How can a binder cover a surface where oily and charged side chains lie side by side? Burying hydrocarbon is usually favorable, but a charge or backbone amide that loses its water needs a new partner. That is the problem posed by a patch of helix, strand and loop on our target, the RNase H type-1 domain of the Pol polyprotein from equine infectious anemia virus.

Target sequence: PTSGITIYTDGGKQNGEGIAAYVTSNGRTKQKRLGPVTHQVAERMAIQMALEDTRDKQVNIVTDSYYCWKNITEGLGLEGPQSPWWPIIQNIREKEIVYFAWVPGHKGICGNQLADEAAKIKEE

The binder is a nanobody, which starts as: EVQLLESGGGEVQPGGSLRLSCAASGFVAWQASASWYRQAPGKQREWVSTINPEFDGWYAESVKGRFTISRDNAKNTLYLQMSSLRAEDTAVYYCATDLWFRIDMSDQIFELYWGQGTLVTVKP

Every structure and every shift in binding described here is computed, and none is measured. Each mutant is made from, and compared with, the best design so far, called the incumbent. Numbering runs sequentially along each chain, without an antibody scheme. Residues belong to the binder unless marked as the target's, and CDR1, CDR2 and CDR3 are the binder's variable loops.

The starting design has no reliable placement on the target, so its contacts are unknown. What does D107M + I109N do, removing a charge at one CDR3 position and adding polarity at another?

Prediction: The mutant ranks worse. Its placement is also uncertain, so contacts cannot explain why.

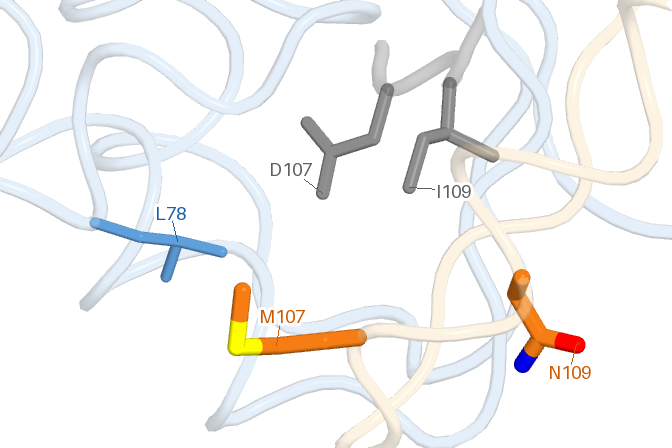
D107M + I109N near target L78, with the old binder laid onto the new pose, old side chains in gray, new ones in orange and target residues in blue. The close-ups each come from a single predicted structure, whose polar contacts are dashed; the text goes by what most predictions agree on, which may be fewer bonds.

What about W58N + D98I + I109E + F110L, which removes an aromatic ring from each of CDR2 and CDR3 and relocates a negative charge within CDR3?

Prediction: Predicted affinity is lower. No clear binding mode emerges, and no single change can be blamed.

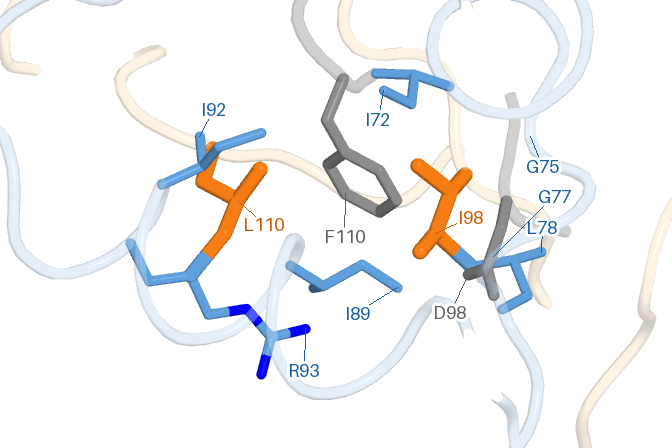
F110L and D98I, old binder overlaid on the new pose, near target I72, L78, I92 and R93.

How does D98I fare alone, replacing a CDR3 carboxylate with a branched hydrocarbon?

Prediction: It is less likely to bind, by the model. There is still no dependable structure to interpret.

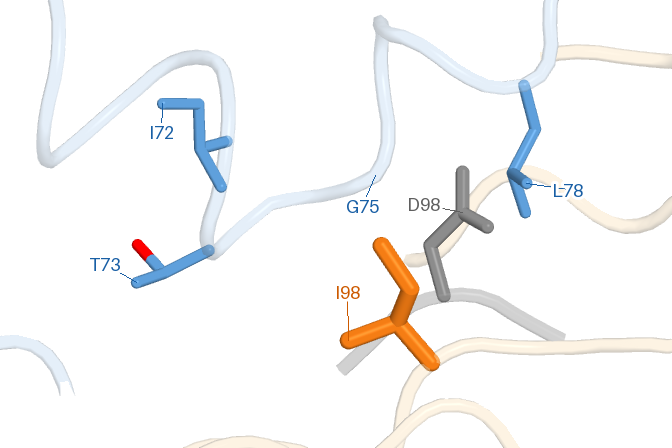
D98I, old binder overlaid on the new pose, near target I72, T73, G75 and L78.

What follows from S106T + Q108R, which adds a methyl group and a long, positive side chain to CDR3?

Prediction: Predicted affinity increases, and this mutant becomes the incumbent. A defined complex appears. The backbones of T106 and R108 hydrogen-bond to those of target W102 and F100, respectively, as neighboring strands do. T106 also rests on target W102 and makes a backbone hydrogen bond to target W69, while R108 lies against target W69 and T73. This pairing probably anchors CDR3, though the two changes cannot be separated here.

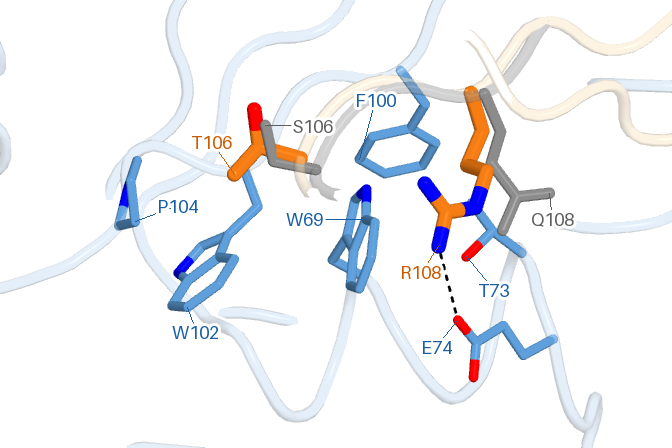
S106T + Q108R with target W69, T73, F100 and W102.

In the incumbent, S35 of CDR1 grazes target R93, D98 forms a salt bridge with that arginine, W58 covers the target's L78 to P81 loop, and T106 meets target W69 and W102. What is the effect of S35Y + W58A + D98W + T106L?

Prediction: The combination is predicted to be severely damaging. The defined complex disappears. Crowding around target R93 and loss of loop packing are both plausible causes.

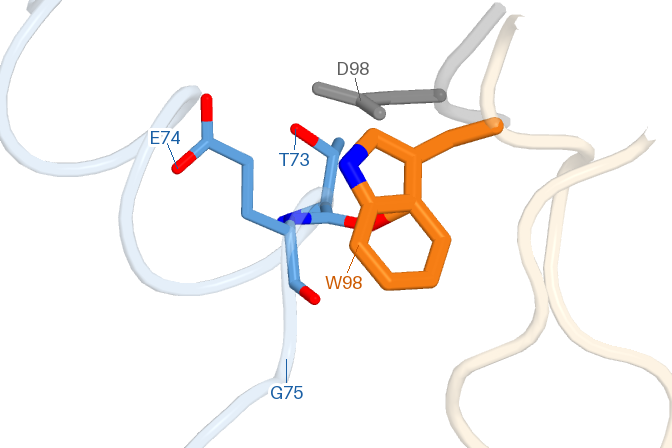
D98W, old binder overlaid on the new pose, near target T73, E74 and G75.

W58 lies across target L78, E79, G80 and P81 and hydrogen-bonds to the backbone of target E79. What happens with the smaller, polar side chain of W58N?

Prediction: Predicted affinity decreases. N58 keeps the hydrogen bond but touches only target E79. Framework Y37 gains a hydrogen bond to target R93, and I109 leaves target Y99. The broad ring seems to supply packing that a small amide cannot.

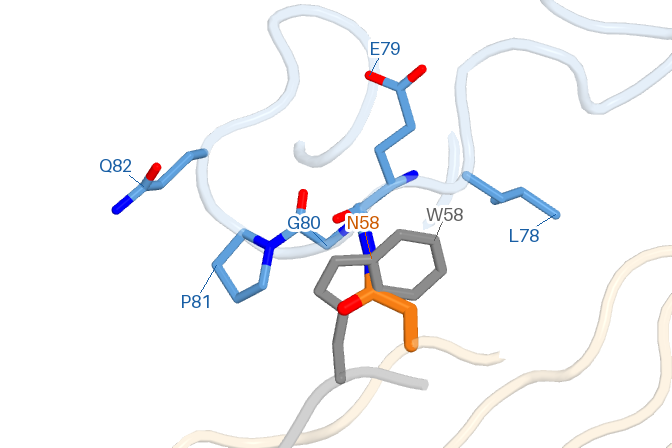
W58N beside the target loop from L78 to Q82.

N52 in CDR2 only brushes target L78, while W100 in CDR3 sits against target I72, T73, I92 and F100. How does N52L + W100S compare?

Prediction: It ranks far worse, and its position on the target becomes uncertain. Removing a large ring from a mostly hydrophobic patch is the likelier cause, although N52L may contribute.

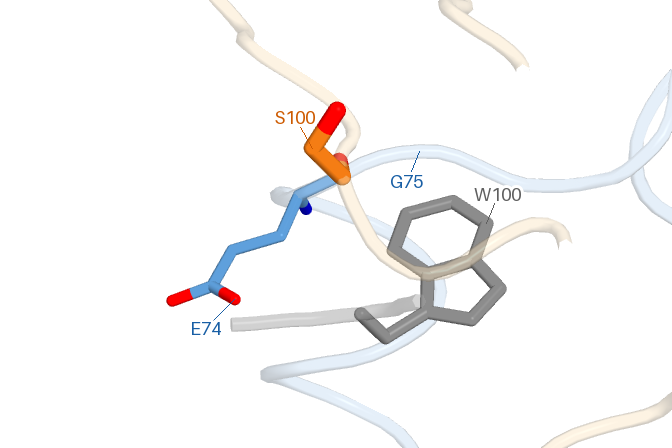
W100S, old binder overlaid on the new pose, near target E74 and G75.

What if that same tryptophan alone gives way to a compact, nonpolar ring, in W100P?

Prediction: Predicted affinity is much lower, again without a trustworthy placement. This incumbent appears to depend on W100. Proline, like serine, offers far less surface, and it also restricts the backbone.

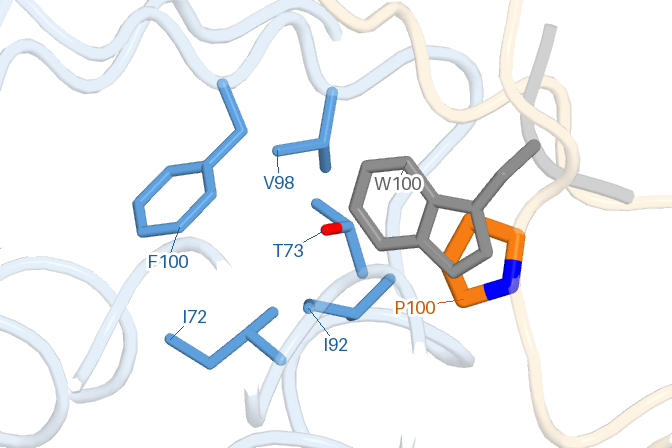
W100P with target I72, T73, I92, V98 and F100.

D107, between the backbone-paired residues of CDR3, touches target Y99 and hydrogen-bonds to it. Where does D107I rank?

Prediction: It ranks better and is carried forward. I107 gives up the hydrogen bond but contacts both Y99 and A101 of the target, while I109 loses touch with target I97. A ring and a methyl group probably make better neighbors for isoleucine than for a charge, and its branched shape suits a strand.

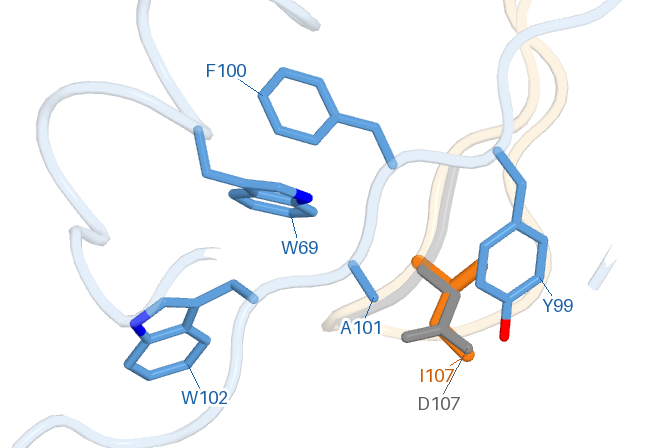
D107I with target W69, Y99, A101 and W102.

L112, late in CDR3, leans on target R93. What comes of making it small and polar with L112S?

Prediction: The change is predicted to be tolerated, with no clear gain, so the incumbent stays. S112 touches target E96 and pairs with its backbone. Elsewhere, gains such as a T50 hydrogen bond to target R93 may offset packing lost by W58 and I107.

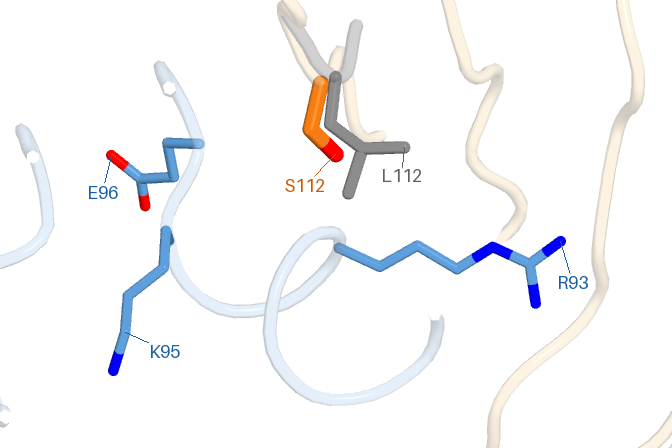
L112S with target R93, K95 and E96.

W100 covers target I72, T73, L76, I92 and F100. I109 touches target Y99, E111 skims target E96 and I97, and L112 meets target R93. What does W100I + I109E + E111R + L112S do?

Prediction: Predicted affinity is higher, and all four changes enter the incumbent. I100 touches only target L76, but F110 leaves target R93 and occupies the patch that W100 covered, which may explain why the tryptophan is now dispensable. E109 contacts target I97 and Y99, hydrogen-bonding to the latter, and R111 rests on target I97. S112 stays against target R93 and hydrogen-bonds to the backbone of target I92. The credit belongs to the set.

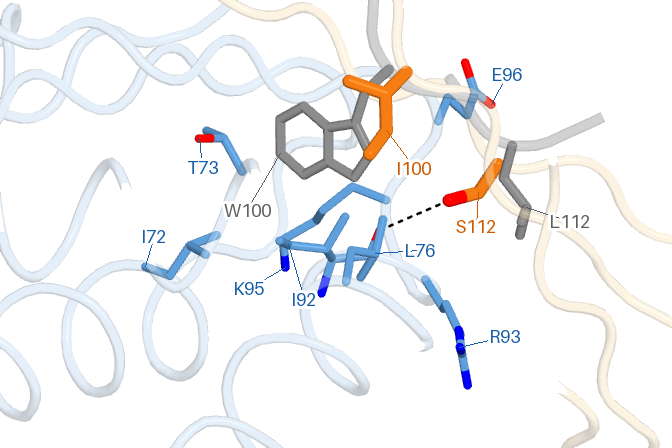
W100I and L112S with target I72, L76, I92, R93 and E96.

W58 now lies on target E79 to P81, and D98 touches target L76 and forms its salt bridge with target R93. I107 meets target Y99 and A101, and F110 fills the hydrophobic patch. How does W58Y + D98I + I107L + F110L fare?

Prediction: It ranks about the same and is not kept. Y58 retains target G80 and P81, L107 keeps the same partners, and the packing of L110 shrinks to target I92. I98 trades the salt bridge for contact with target I89, I92 and R93. Gains and losses may cancel.

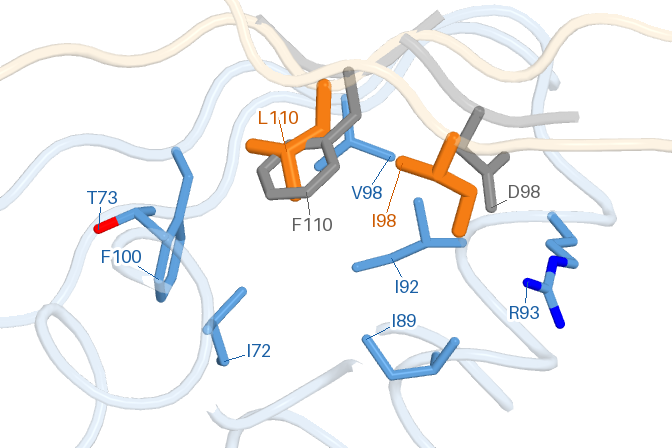
F110L and D98I with target I72, I89, I92, R93 and F100.

I103 in CDR3 rests against target Y99. What happens when I103F puts an aromatic ring there?

Prediction: The mutant is less likely to bind, by the model. F103 keeps target Y99 and also reaches target P1, so the contacts offer no clear explanation.

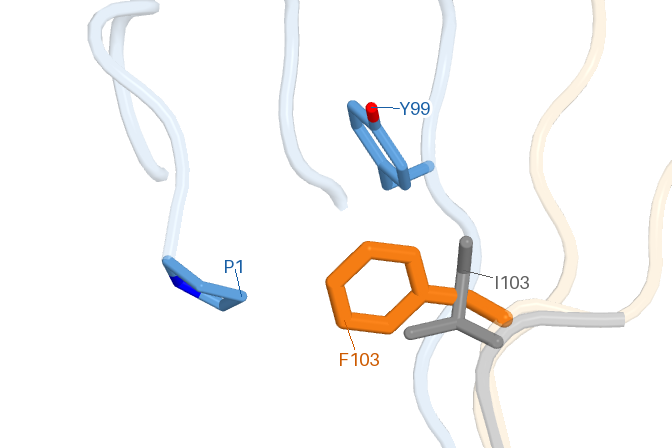
I103F with target P1 and Y99.

A34 in CDR1 has no lasting contact with the target, whereas D98 meets target L76 and R93. What is the result of A34M + D98I?

Prediction: Predicted affinity decreases sharply, and the complex is no longer well defined. Since D98I was part of a tolerated set on this incumbent, suspicion falls on methionine, which might disturb the nanobody's own packing. This mutant does not isolate it.

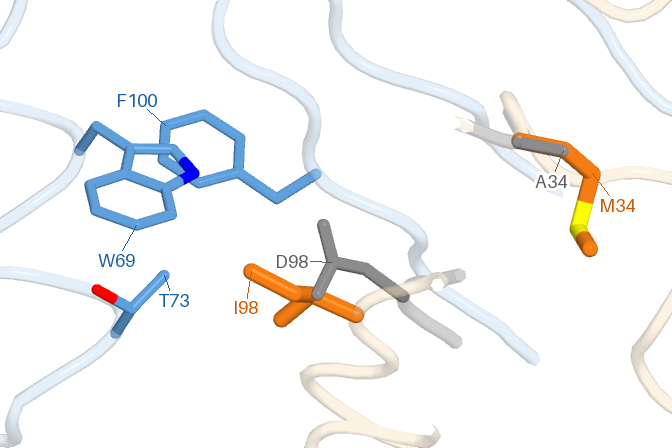
A34M + D98I, old binder overlaid on the new pose, near target W69, T73 and F100.

N52 lightly contacts target G77 and L78. Along CDR3, T106 meets target W69 and W102, R108 lies on target W69 and T73, and E109 engages target I97 and Y99. What about N52Y + T106F + R108N + E109I?

Prediction: The set is predicted to be damaging. Y52 spreads over target L76 to E79 and adds hydrogen bonds, and the backbone pairing at 106 and 108 survives. However, N108 exchanges arginine's packing for a hydrogen bond to target T73, and I109 keeps only packing on target Y99. Those losses, with others at S33 and S35, may outweigh the gains.

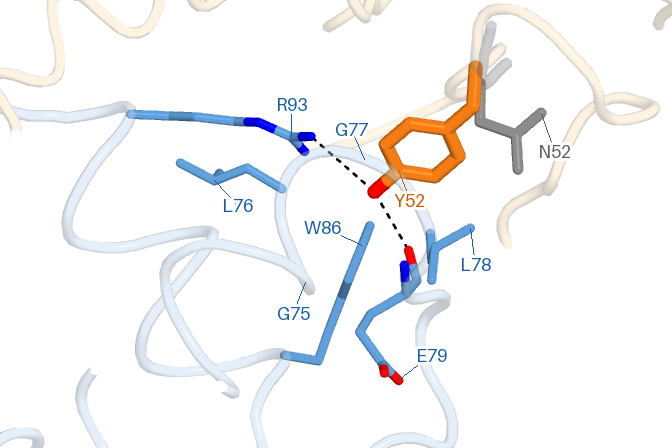
N52Y with target G75 to E79, W86 and R93.

F110 contacts target I72, T73, L76, I92 and F100, and pairs with the backbone of target V98. What does F110L do alone?

Prediction: Predicted affinity is essentially unchanged, and F110 stays. Leucine keeps the backbone bond and touches target I92 and F100, while I100 shifts from target L76 to T73. A smaller hydrophobic residue apparently suffices.

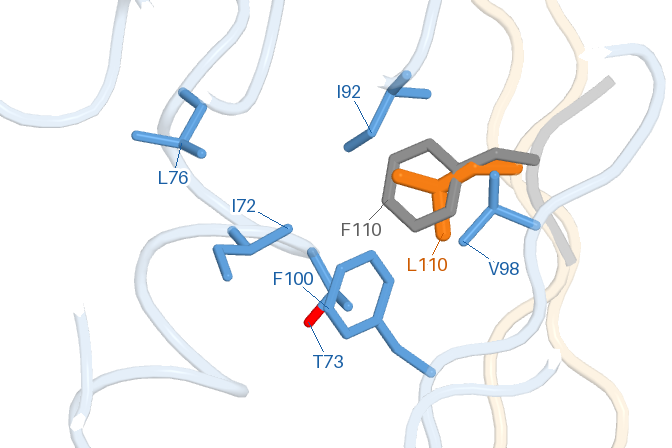
F110L with target I72, T73, L76, I92, V98 and F100.

T106 hydrogen-bonds through its backbone to target W69 and W102 and rests on the latter. What follows when T106S removes its methyl group?

Prediction: The mutant ranks level with the incumbent, which is retained. Serine makes the same contacts, suggesting that the backbone does the work here and that Q108R mattered more in the earlier pair.

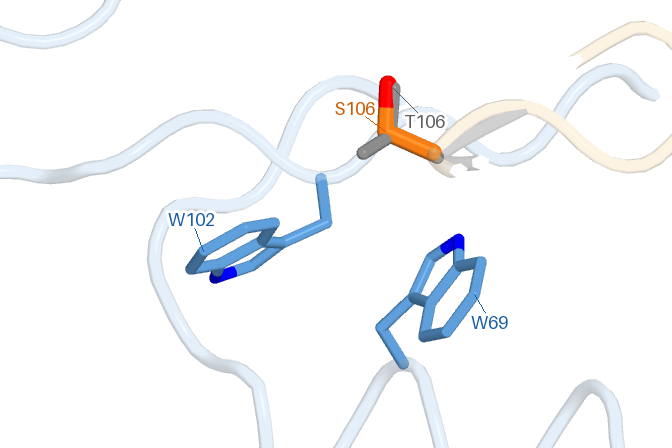
T106S with target W69 and W102.

N52 sits at the fringe of target G77 and L78, and R111 lies on target I97. How does N52Q + R111Y compare?

Prediction: It is far less likely to bind, by the model. Yet Q52 packs against target G77 and L78 and hydrogen-bonds to their backbones, and Y111 keeps target I97. S33 loses target G77 and I103 loses target Y99, but the contacts do not readily explain so large a drop.

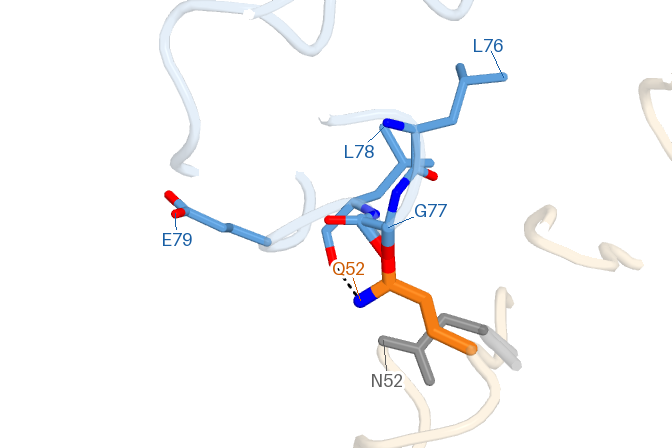
N52Q with target L76, G77, L78 and E79.

D98 still touches target L76 and pairs its charge with target R93. What does D98I alone do in this incumbent?

Prediction: Predicted affinity increases, and the change is kept. I98 lies against target I92 and R93, and S112 gains a hydrogen bond to the backbone of target K95. Isoleucine may extend the hydrophobic contact while sparing the cost of burying a carboxylate. The same change ranks worse in the starting design, so its benefit probably depends on how the surrounding residues seat CDR3.

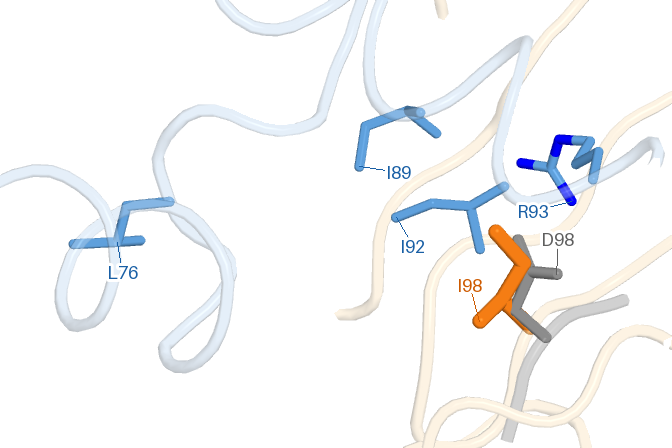
D98I with target L76, I89, I92 and R93.

This mutant is the best overall. It carries D98I + W100I + S106T + D107I + Q108R + I109E + E111R + L112S, ranks far better than the start, and has a confidently predicted interface.

Final sequence: EVQLLESGGGEVQPGGSLRLSCAASGFVAWQASASWYRQAPGKQREWVSTINPEFDGWYAESVKGRFTISRDNAKNTLYLQMSSLRAEDTAVYYCATILIFRIDMTIREFRSYWGQGTLVTVKP

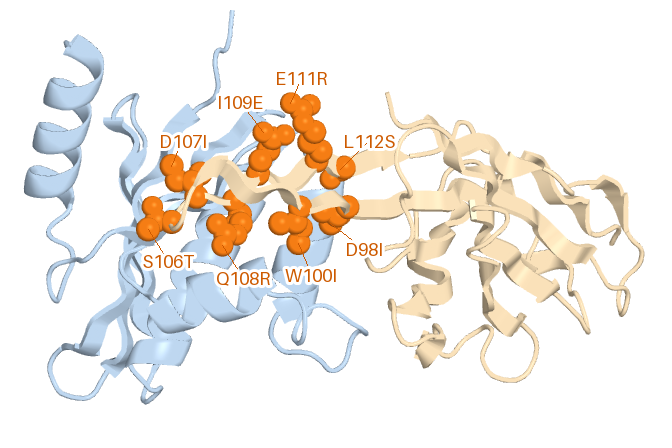
The whole final complex, with the target in pale blue, the binder in pale orange and side chains that differ from the start as orange spheres.

What, then, does this target want? The predictions favor a CDR3 that runs along the target's strand, with binder positions 106, 108, 110 and 112 pairing backbone to backbone with target W102, F100, V98 and E96. Serine or threonine serves at 106, an aliphatic side chain suits 107, and a long arginine at 108 covers target W69 and T73. Phenylalanine or leucine at 110 meets the hydrophobic patch around target I92 and F100, in an arrangement reached with I100, E109, R111 and S112 together. In that setting, isoleucine is favored over aspartate at 98. Outside CDR3, a broad aromatic at 58 suits the target loop around G80, while framework Y37 and W114 engage target R93, R45 pairs with target E94, and W47 rests on target P81 and W86.

The predictions disfavor uncovering the hydrophobic patch without a replacement, a small amide at 58 and phenylalanine at 103. Larger residues at 34, 35 and 52 also call for caution, although they appear only alongside other changes. Extra contacts alone do not ensure higher predicted affinity, so each side chain is best judged in the company of its neighbors.